Client: My target is an L7Ae family ribosomal protein from Bacillota. What is the site like?

Consultant: It spans strands and neighbouring helices and loops, mixing hydrophobic patches with charged side chains, many of them acidic.

Client: The target sequence is: MLQSLKEANKVVGTKQVKRAIMHDEAKQLLIAKDAEPRIVHELVALCDERLIEVVYMDTMKELGKACGIEVSAASAAILK

My starting antibody Fv is: VH: EVQLVQSGAEVKKPGSSVKVSCKASGYTFTFHNMHWVRQAPGQGLEWIGEIIPLFNMVKYNQKFKDRATLTVDKSTSTAYMELSSLRSEDTAVYYCARLSVFITRTGRTVWGQGTLVTVSS VL: DIQMTQSPSSVSASVGDRVTITCKASQSISDWLAWYQQKPGKSPKLLIYKFSGLQSGVPSRFSDSGSGTDFTLTISSLQPEDFATYFCQQSYGGPYTFGGGTKVEIK

A model of the two together, with the target as the first chain:
Amino acid sequence: MLQSLKEANKVVGTKQVKRAIMHDEAKQLLIAKDAEPRIVHELVALCDERLIEVVYMDTMKELGKACGIEVSAASAAILK
Amino acid sequence: EVQLVQSGAEVKKPGSSVKVSCKASGYTFTFHNMHWVRQAPGQGLEWIGEIIPLFNMVKYNQKFKDRATLTVDKSTSTAYMELSSLRSEDTAVYYCARLSVFITRTGRTVWGQGTLVTVSS
Amino acid sequence: DIQMTQSPSSVSASVGDRVTITCKASQSISDWLAWYQQKPGKSPKLLIYKFSGLQSGVPSRFSDSGSGTDFTLTISSLQPEDFATYFCQQSYGGPYTFGGGTKVEIK
């Protein structure tokens, strides 16, 4: 399962995620609850407008690990 | 319509195990976390753990980590909670729940109907 | 673990009364706090996520306030259908924990 996500067509990082959402390229948002609250509110609101489902992770470290990177991540998006 | 339908009530002896099922419908099963919560008679709610079907990742309340097992079957959109080494204090209603952390058009909070597990000799 | 201390444990009230319920977290949970209503024999029903507001279909007489560690649920004018038990819940980090509950009863 983690191996599937590591290989999935995705973007990681708030700027890339936001761009993917705005361009109708994202089908799923992944977001860390310990990310900056402004970022969480903004991305979730954008996803709500576009009916994109959201998966919540407790920490940025956990999300980074799930994405197969050695650094923390505030957000990721699975692409269409 | 999003629904979570749980298996029926069970009566168990101390020392045995129970496995409660929770069949989900009306949404993409892998896109939402599944939580398990219990409520002893006349008591408050106690979180057992969470499974993230997308990653098959499980988080447990430390109290239950040695006795609880959360699994999913993606092909049937069904979540399972197994509790072993049952004691009388495990008598409770067990709920599965899709707990959203935001109110969104796709992310509504939904609870199963509950499964009464009674542990008695 | 983050403990949620909820008070009062019960309140006796009449229709039309203002009811206030508090929860205190043992450490900051930012705004990751939810309020649930539960009637006897039924599953809990979400009323409010602090972070995102009222659940669809929840009457506006329910409101919340606070952030960090101190949170309040207010029912501005109690209605007959509001006699139930109320719980707060933190979802900041696992294990997710609930307050002990507040039973709102008819006086």
């Amino acid at each position: 399962m983690l191996q599937s996500l590591k290989e999935a067509n995705k973007v990681v990082g708030t700027k890339q995620v936001k761009r993917a959402i705005m361009h109708d390229e994202a089908k799923q948002l992944l977001i860390a609850k310990d990310a900056e609250p402004r970022i969480v509110h903004e991305l979730v609101a954008l996803c709500d407008e576009r009916l994109i489902e959201v998966v919540y992770m407790d920490t940025m470290k956990e999300l980074g690990k799930a994405c197969g990177i050695e650094v923390s991540a505030a957000s990721a998006a699975i692409l269409k | 319509e999003v629904q979570l339908v749980q298996s029926g009530a069970e009566v168990k002896k101390p020392g045995s195990s129970v496995k409660v099922s929770c069949k989900a419908s009306g949404y993409t099963f892998t896109f939402h976390n599944m939580h398990w919560v219990r409520q002893a008679p006349g008591q408050g709610l106690e979180w057992i753990g969470e499974i993230i079907p997308l990653f098959n990742m499980v988080k447990y309340n430390q109290k239950f980590k040695d006795r609880a097992t959360l699994t999913v079957d993606k092909s049937t959109s069904t979540a399972y909670m197994e509790l072993s080494s049952l004691r009388s204090e495990d008598t409770a209603v067990y709920y599965c729940a899709r707990l959203s952390v935001f109110i969104t058009r796709t992310g509504r909070t939904v609870w199963g109907q509950g499964t009464l597990v009674t542990v008695s000799s | 673990d983050i403990q949620m201390t909820q008070s009062p444990s019960s309140v006796s009230a009449s229709v039309g009364d203002r009811v206030t319920i508090t929860c205190k977290a043992s450490q900051s949970i930012s705004d990751w706090l939810a309020w649930y209503q539960q009637k006897p024999g039924k599953s809990p029903k979400l009323l409010i996520y602090k972070f995102s507001g009222l659940q669809s279909g929840v009457p506006s007489r329910f409101s919340d306030s606070g952030s960090g560690t101190d949170f309040t649920l207010t029912i501005s004018s109690l209605q007959p259908e509001d006699f139930a038990t109320y719980f707060c819940q933190q979802s900041y980090g696992g294990p997710y924990t609930f307050g002990g509950g507040t039973k709102v009863e008819i006086k």

Consultant: Numbering runs sequentially along each chain. However plausible they look, the structures and binding effects here are computed, not measured.

Client: What about histidine in place of heavy Thr104, with leucine in place of light Tyr92?

Consultant: Predicted binding holds level. His104 keeps the contact with target Asp48 and adds Val54, while the Leu92 backbone hydrogen-bonds to target Lys33. Heavy His32 stops packing against target Glu53, perhaps offsetting this. The start remains our working design.

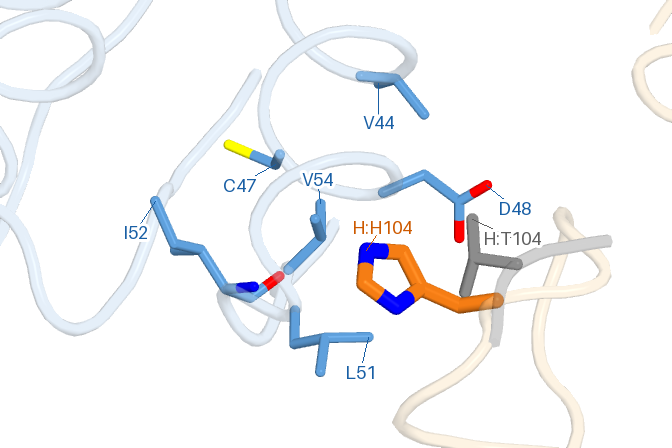
Histidine (orange) in place of heavy Thr104 (gray), with target residues in blue, including Asp48 and Val54. Here and below, any dashes link polar atoms that lie close in one sampled model; only those that persist from model to model count as bonds in the text.

Client: And glutamine in place of heavy Asn33, arginine in place of heavy Thr106 and tryptophan in place of light Ser91?

Consultant: No real change is predicted. Gln33 trades a hydrogen bond to the target's Tyr56 backbone for packing against Val55. Arg106 keeps target Leu51 but loses Glu53. Trp91 retains the bond to target Lys33, which uses the binder's backbone.

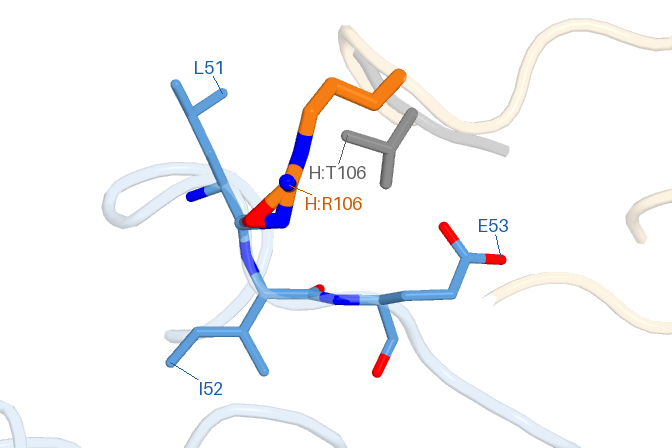
Arginine in place of heavy Thr106, beside target Leu51, Ile52 and Glu53.

Client: Suppose we put phenylalanine in place of heavy Lys59, leucine in place of light Gly93 and alanine in place of light Gly94?

Consultant: That gives a predicted loss, with no reliable model of the complex. Phenylalanine cannot make lysine's salt bridges to target Asp58 and Glu62, and replacing the glycines may crowd the loop near Asp58. These effects cannot be separated.

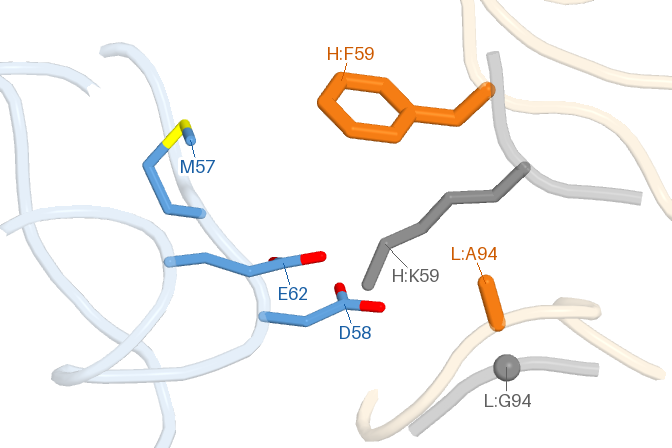
Phenylalanine in place of heavy Lys59 and alanine in place of light Gly94, near target Met57, Asp58 and Glu62.

Client: How about asparagine in place of both heavy Phe55 and heavy Thr104?

Consultant: A large predicted loss. Phe55 ordinarily sits among target Leu2, Leu5, Leu30, Met57 and Ala66, and Thr104 against Asp48. The mutant's placement is uncertain, but a polar amide probably suits that hydrophobic patch poorly. Asn104 may contribute too.

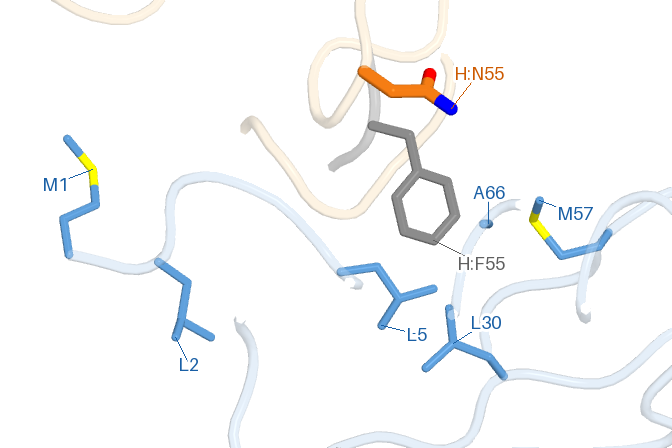
Asparagine in place of heavy Phe55, with target Leu2, Leu5, Leu30, Met57 and Ala66.

Client: Tyrosine in place of heavy Asn33, with proline in place of heavy Ile52?

Consultant: The predicted loss is large, and the new contacts are unclear. Asn33 bonds to the target's Tyr56 backbone, and Ile52 grazes the same strand. A bulky ring may not fit there, or proline may distort the binder's loop.

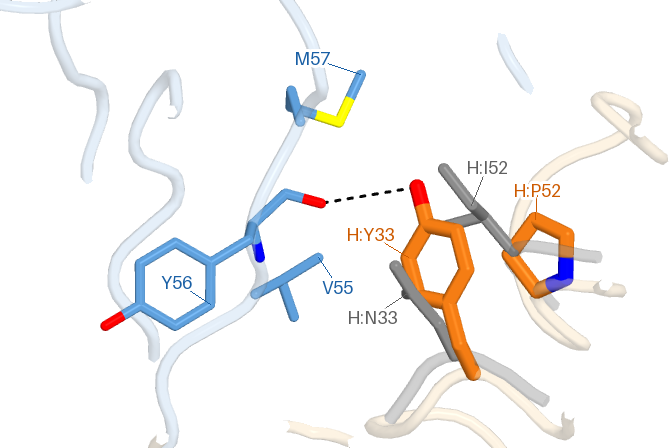
Tyrosine in place of heavy Asn33 and proline in place of heavy Ile52, by target Val55, Tyr56 and Met57.

Client: In the light chain, what about glutamine in place of Trp32 and tyrosine in place of Ser91?

Consultant: This mutant shows a large predicted loss and no dependable pose. Trp32 lies against target Lys33 and Val40 and bonds to the Lys33 backbone. Since position 91 tolerates tryptophan in another mutant, losing Trp32's broad ring is the likelier cause.

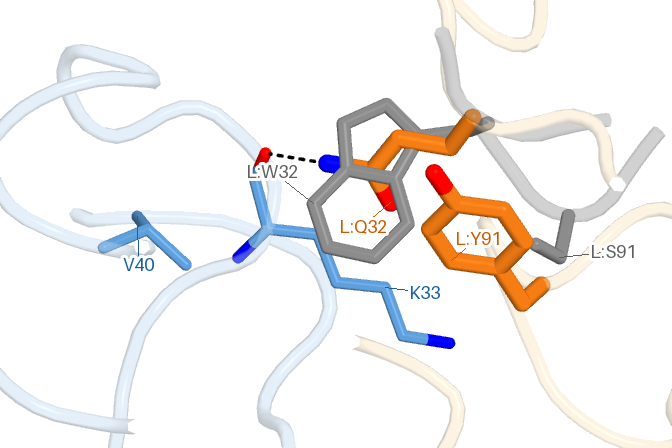
Glutamine in place of light Trp32 and tyrosine in place of light Ser91, with target Lys33 and Val40.

Client: What follows from serine in place of heavy Arg105 and lysine in place of light Ser91?

Consultant: A steep predicted loss, with the geometry unresolved. Arg105 meets target Asp48 through a salt bridge and a backbone hydrogen bond, and leans on Leu51. Serine lacks that reach and charge, while Lys91 might repel target Lys33.

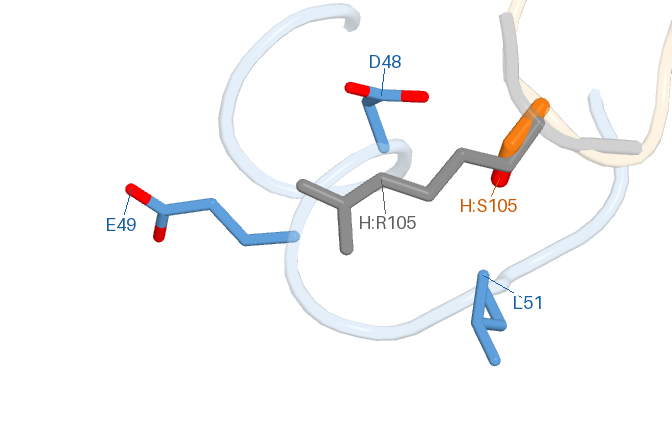
Serine in place of heavy Arg105, near target Asp48, Glu49 and Leu51.

Client: And histidine in place of heavy Arg105, with glutamine in place of light Trp32?

Consultant: Again the predicted loss is large. No trustworthy pose emerges, but the shorter replacements probably weaken contacts around both target Asp48 and Lys33. Neither substitution appears alone, so their shares are unknown.

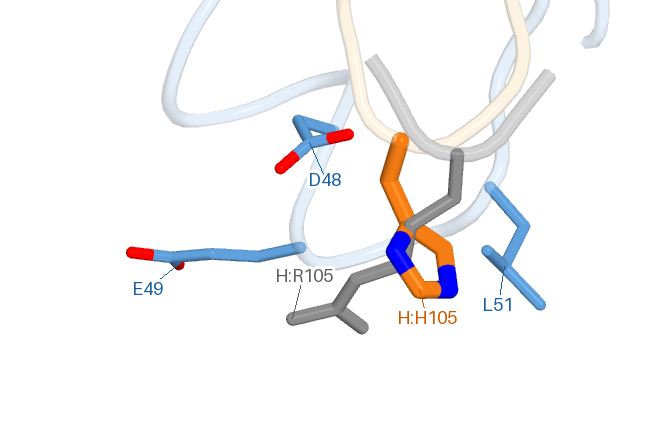
Histidine in place of heavy Arg105, near target Asp48, Glu49 and Leu51.

Client: What about asparagine in place of heavy Lys59, aspartate in place of heavy Phe102 and arginine in place of light Ser30?

Consultant: The prediction is essentially unchanged. Asn59 gives up the salt bridges, and Asp102 loses target Val40 and Val44 while adding a hydrogen bond to Tyr56. Where serine only skims target Pro37, Arg30 packs against it and bonds to the Asp34 and Ala35 backbones, which may compensate.

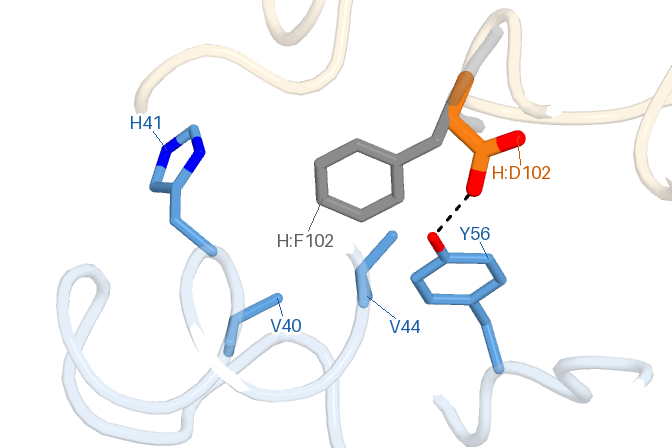
Aspartate in place of heavy Phe102, with target Val40, His41, Val44 and Tyr56.

Client: Glutamine in place of heavy Gly107?

Consultant: Predicted binding stays about the same. Glycine has no lasting contact, whereas glutamine touches target Val54 and Tyr56 and hydrogen-bonds to the latter. Extra contacts need not bring a gain, and the start is still the working design.

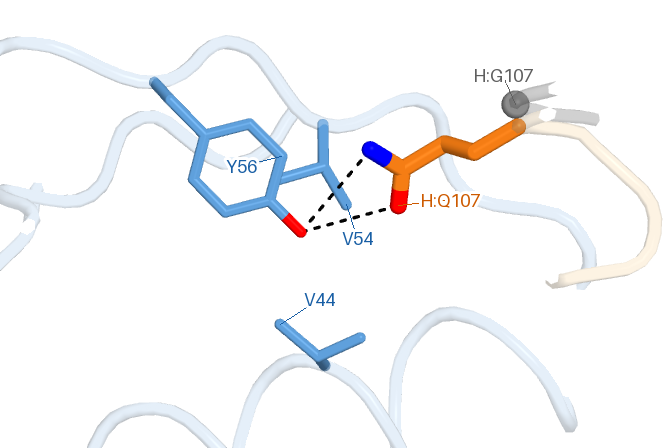
Glutamine in place of heavy Gly107, with target Val44, Val54 and Tyr56.

Client: Valine in place of heavy Leu54?

Consultant: It is predicted to be neutral. Valine settles against target Leu30 and Val55, which leucine only brushes, but heavy Arg105 loses its salt bridge to target Asp48. The effects may cancel.

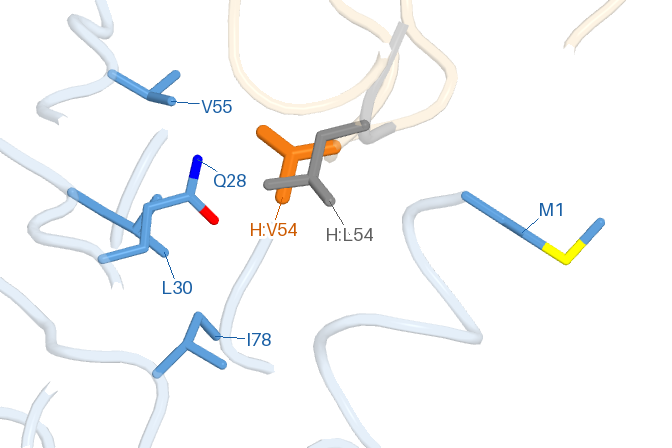
Valine in place of heavy Leu54, near target Gln28, Leu30, Val55 and Ile78.

Client: What if glutamine in place of heavy Gly107 comes with serine in place of light Gly93?

Consultant: That is a predicted gain, and both enter the working design. Gln107 again bonds to target Tyr56, and light Phe51 shifts from target His41 to Asp48. Because glutamine alone is neutral, serine seems to tip the balance. Its contacts do not explain why, since, like glycine, it scarcely reaches target Asp58.

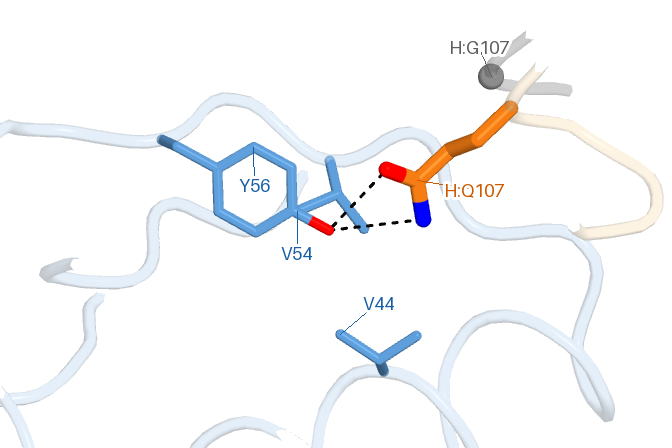
Glutamine in place of heavy Gly107, beside target Val44, Val54 and Tyr56.

Client: Then histidine in place of light Gly94?

Consultant: A large predicted loss, so glycine stays. In the working design, its backbone bonds to target Asp58. Histidine also bonds to Asp58 and packs against it, but heavy Phe102, heavy Thr106 and light Phe51 lose target Val40, Glu53 and Asp48, respectively. The ring's bulk may nudge the whole interface.

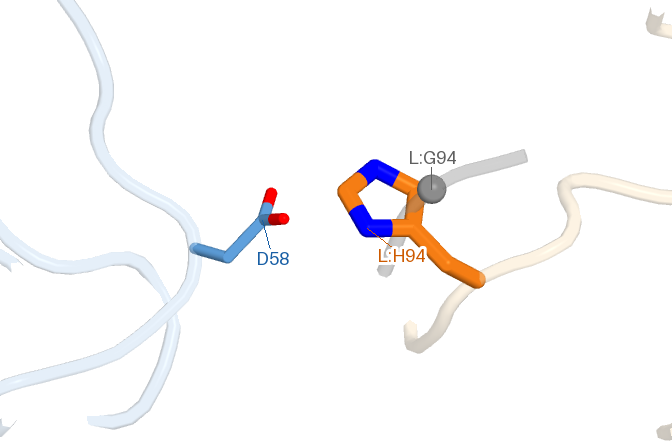
Histidine in place of light Gly94, beside target Asp58.

Client: How about glutamine in place of heavy Phe31, aspartate in place of heavy Asn56 and serine in place of light Gly94?

Consultant: Together they bring a predicted gain and are carried forward. Gln31 preserves the packing against target Gln28 and Glu53 and adds a hydrogen bond to Gln28. Little Ser94 keeps the backbone bond to target Asp58 and adds a side-chain one, while Asp56 stays peripheral. Polar groups plausibly suit these polar partners, but no single substitution can take the credit.

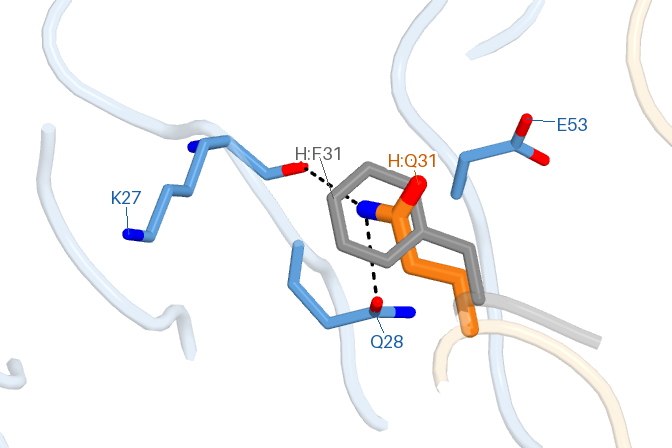
Glutamine in place of heavy Phe31, with target Lys27, Gln28 and Glu53.

Client: And lysine in place of heavy Gln31?

Consultant: Another predicted gain, which joins the working design. Lysine lets go of target Gln28 and stays against Glu53. Attraction to that acid may help, but no salt bridge appears and some packing elsewhere disappears, so the contacts alone do not account for it.

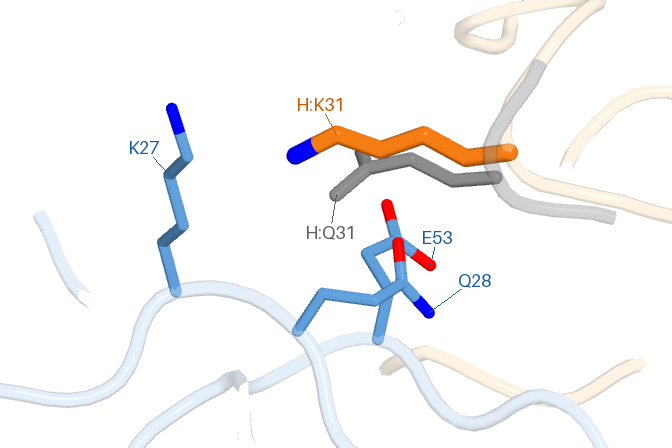
Lysine in place of heavy Gln31, with target Lys27, Gln28 and Glu53.

Client: Which design comes out best overall?

Consultant: This one, carrying heavy Lys31, Asp56 and Gln107 with light Ser93 and Ser94. It shows a large predicted gain over the start and a confidently modelled interface. Its sequence is: VH: EVQLVQSGAEVKKPGSSVKVSCKASGYTFTKHNMHWVRQAPGQGLEWIGEIIPLFDMVKYNQKFKDRATLTVDKSTSTAYMELSSLRSEDTAVYYCARLSVFITRTQRTVWGQGTLVTVSS VL: DIQMTQSPSSVSASVGDRVTITCKASQSISDWLAWYQQKPGKSPKLLIYKFSGLQSGVPSRFSDSGSGTDFTLTISSLQPEDFATYFCQQSYSSPYTFGGGTKVEIK

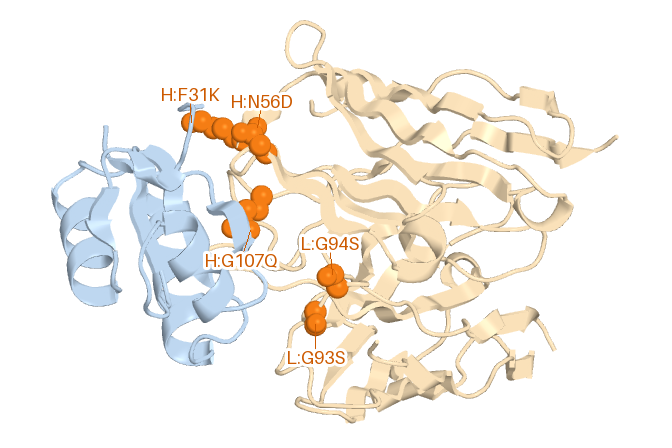
The final complex, with the target pale blue, the binder pale orange and side chains that differ from the start as orange spheres.

Client: So what does this target want from a binder?

Consultant: The predictions favor aromatic rings on its hydrophobic surfaces: heavy Phe55 against target Leu5, Leu30 and Met57, and light Trp32 against target Val40 and the stem of Lys33. They also favor long, positive side chains near its acids, with heavy Arg105 at target Asp48 and heavy Lys31 at Glu53. Heavy Lys59 pairs with target Asp58 and Glu62, and heavy Phe102 covers target Val40 and Val44, though both seem replaceable alongside new contacts elsewhere.

In combination, the predictions favor heavy Gln107 at target Tyr56 and small serines at light 93 and 94. They argue against bulk at light 94 and against smaller polar replacements for heavy Phe55, heavy Arg105 or light Trp32, although those three warnings rest on mutants with paired substitutions.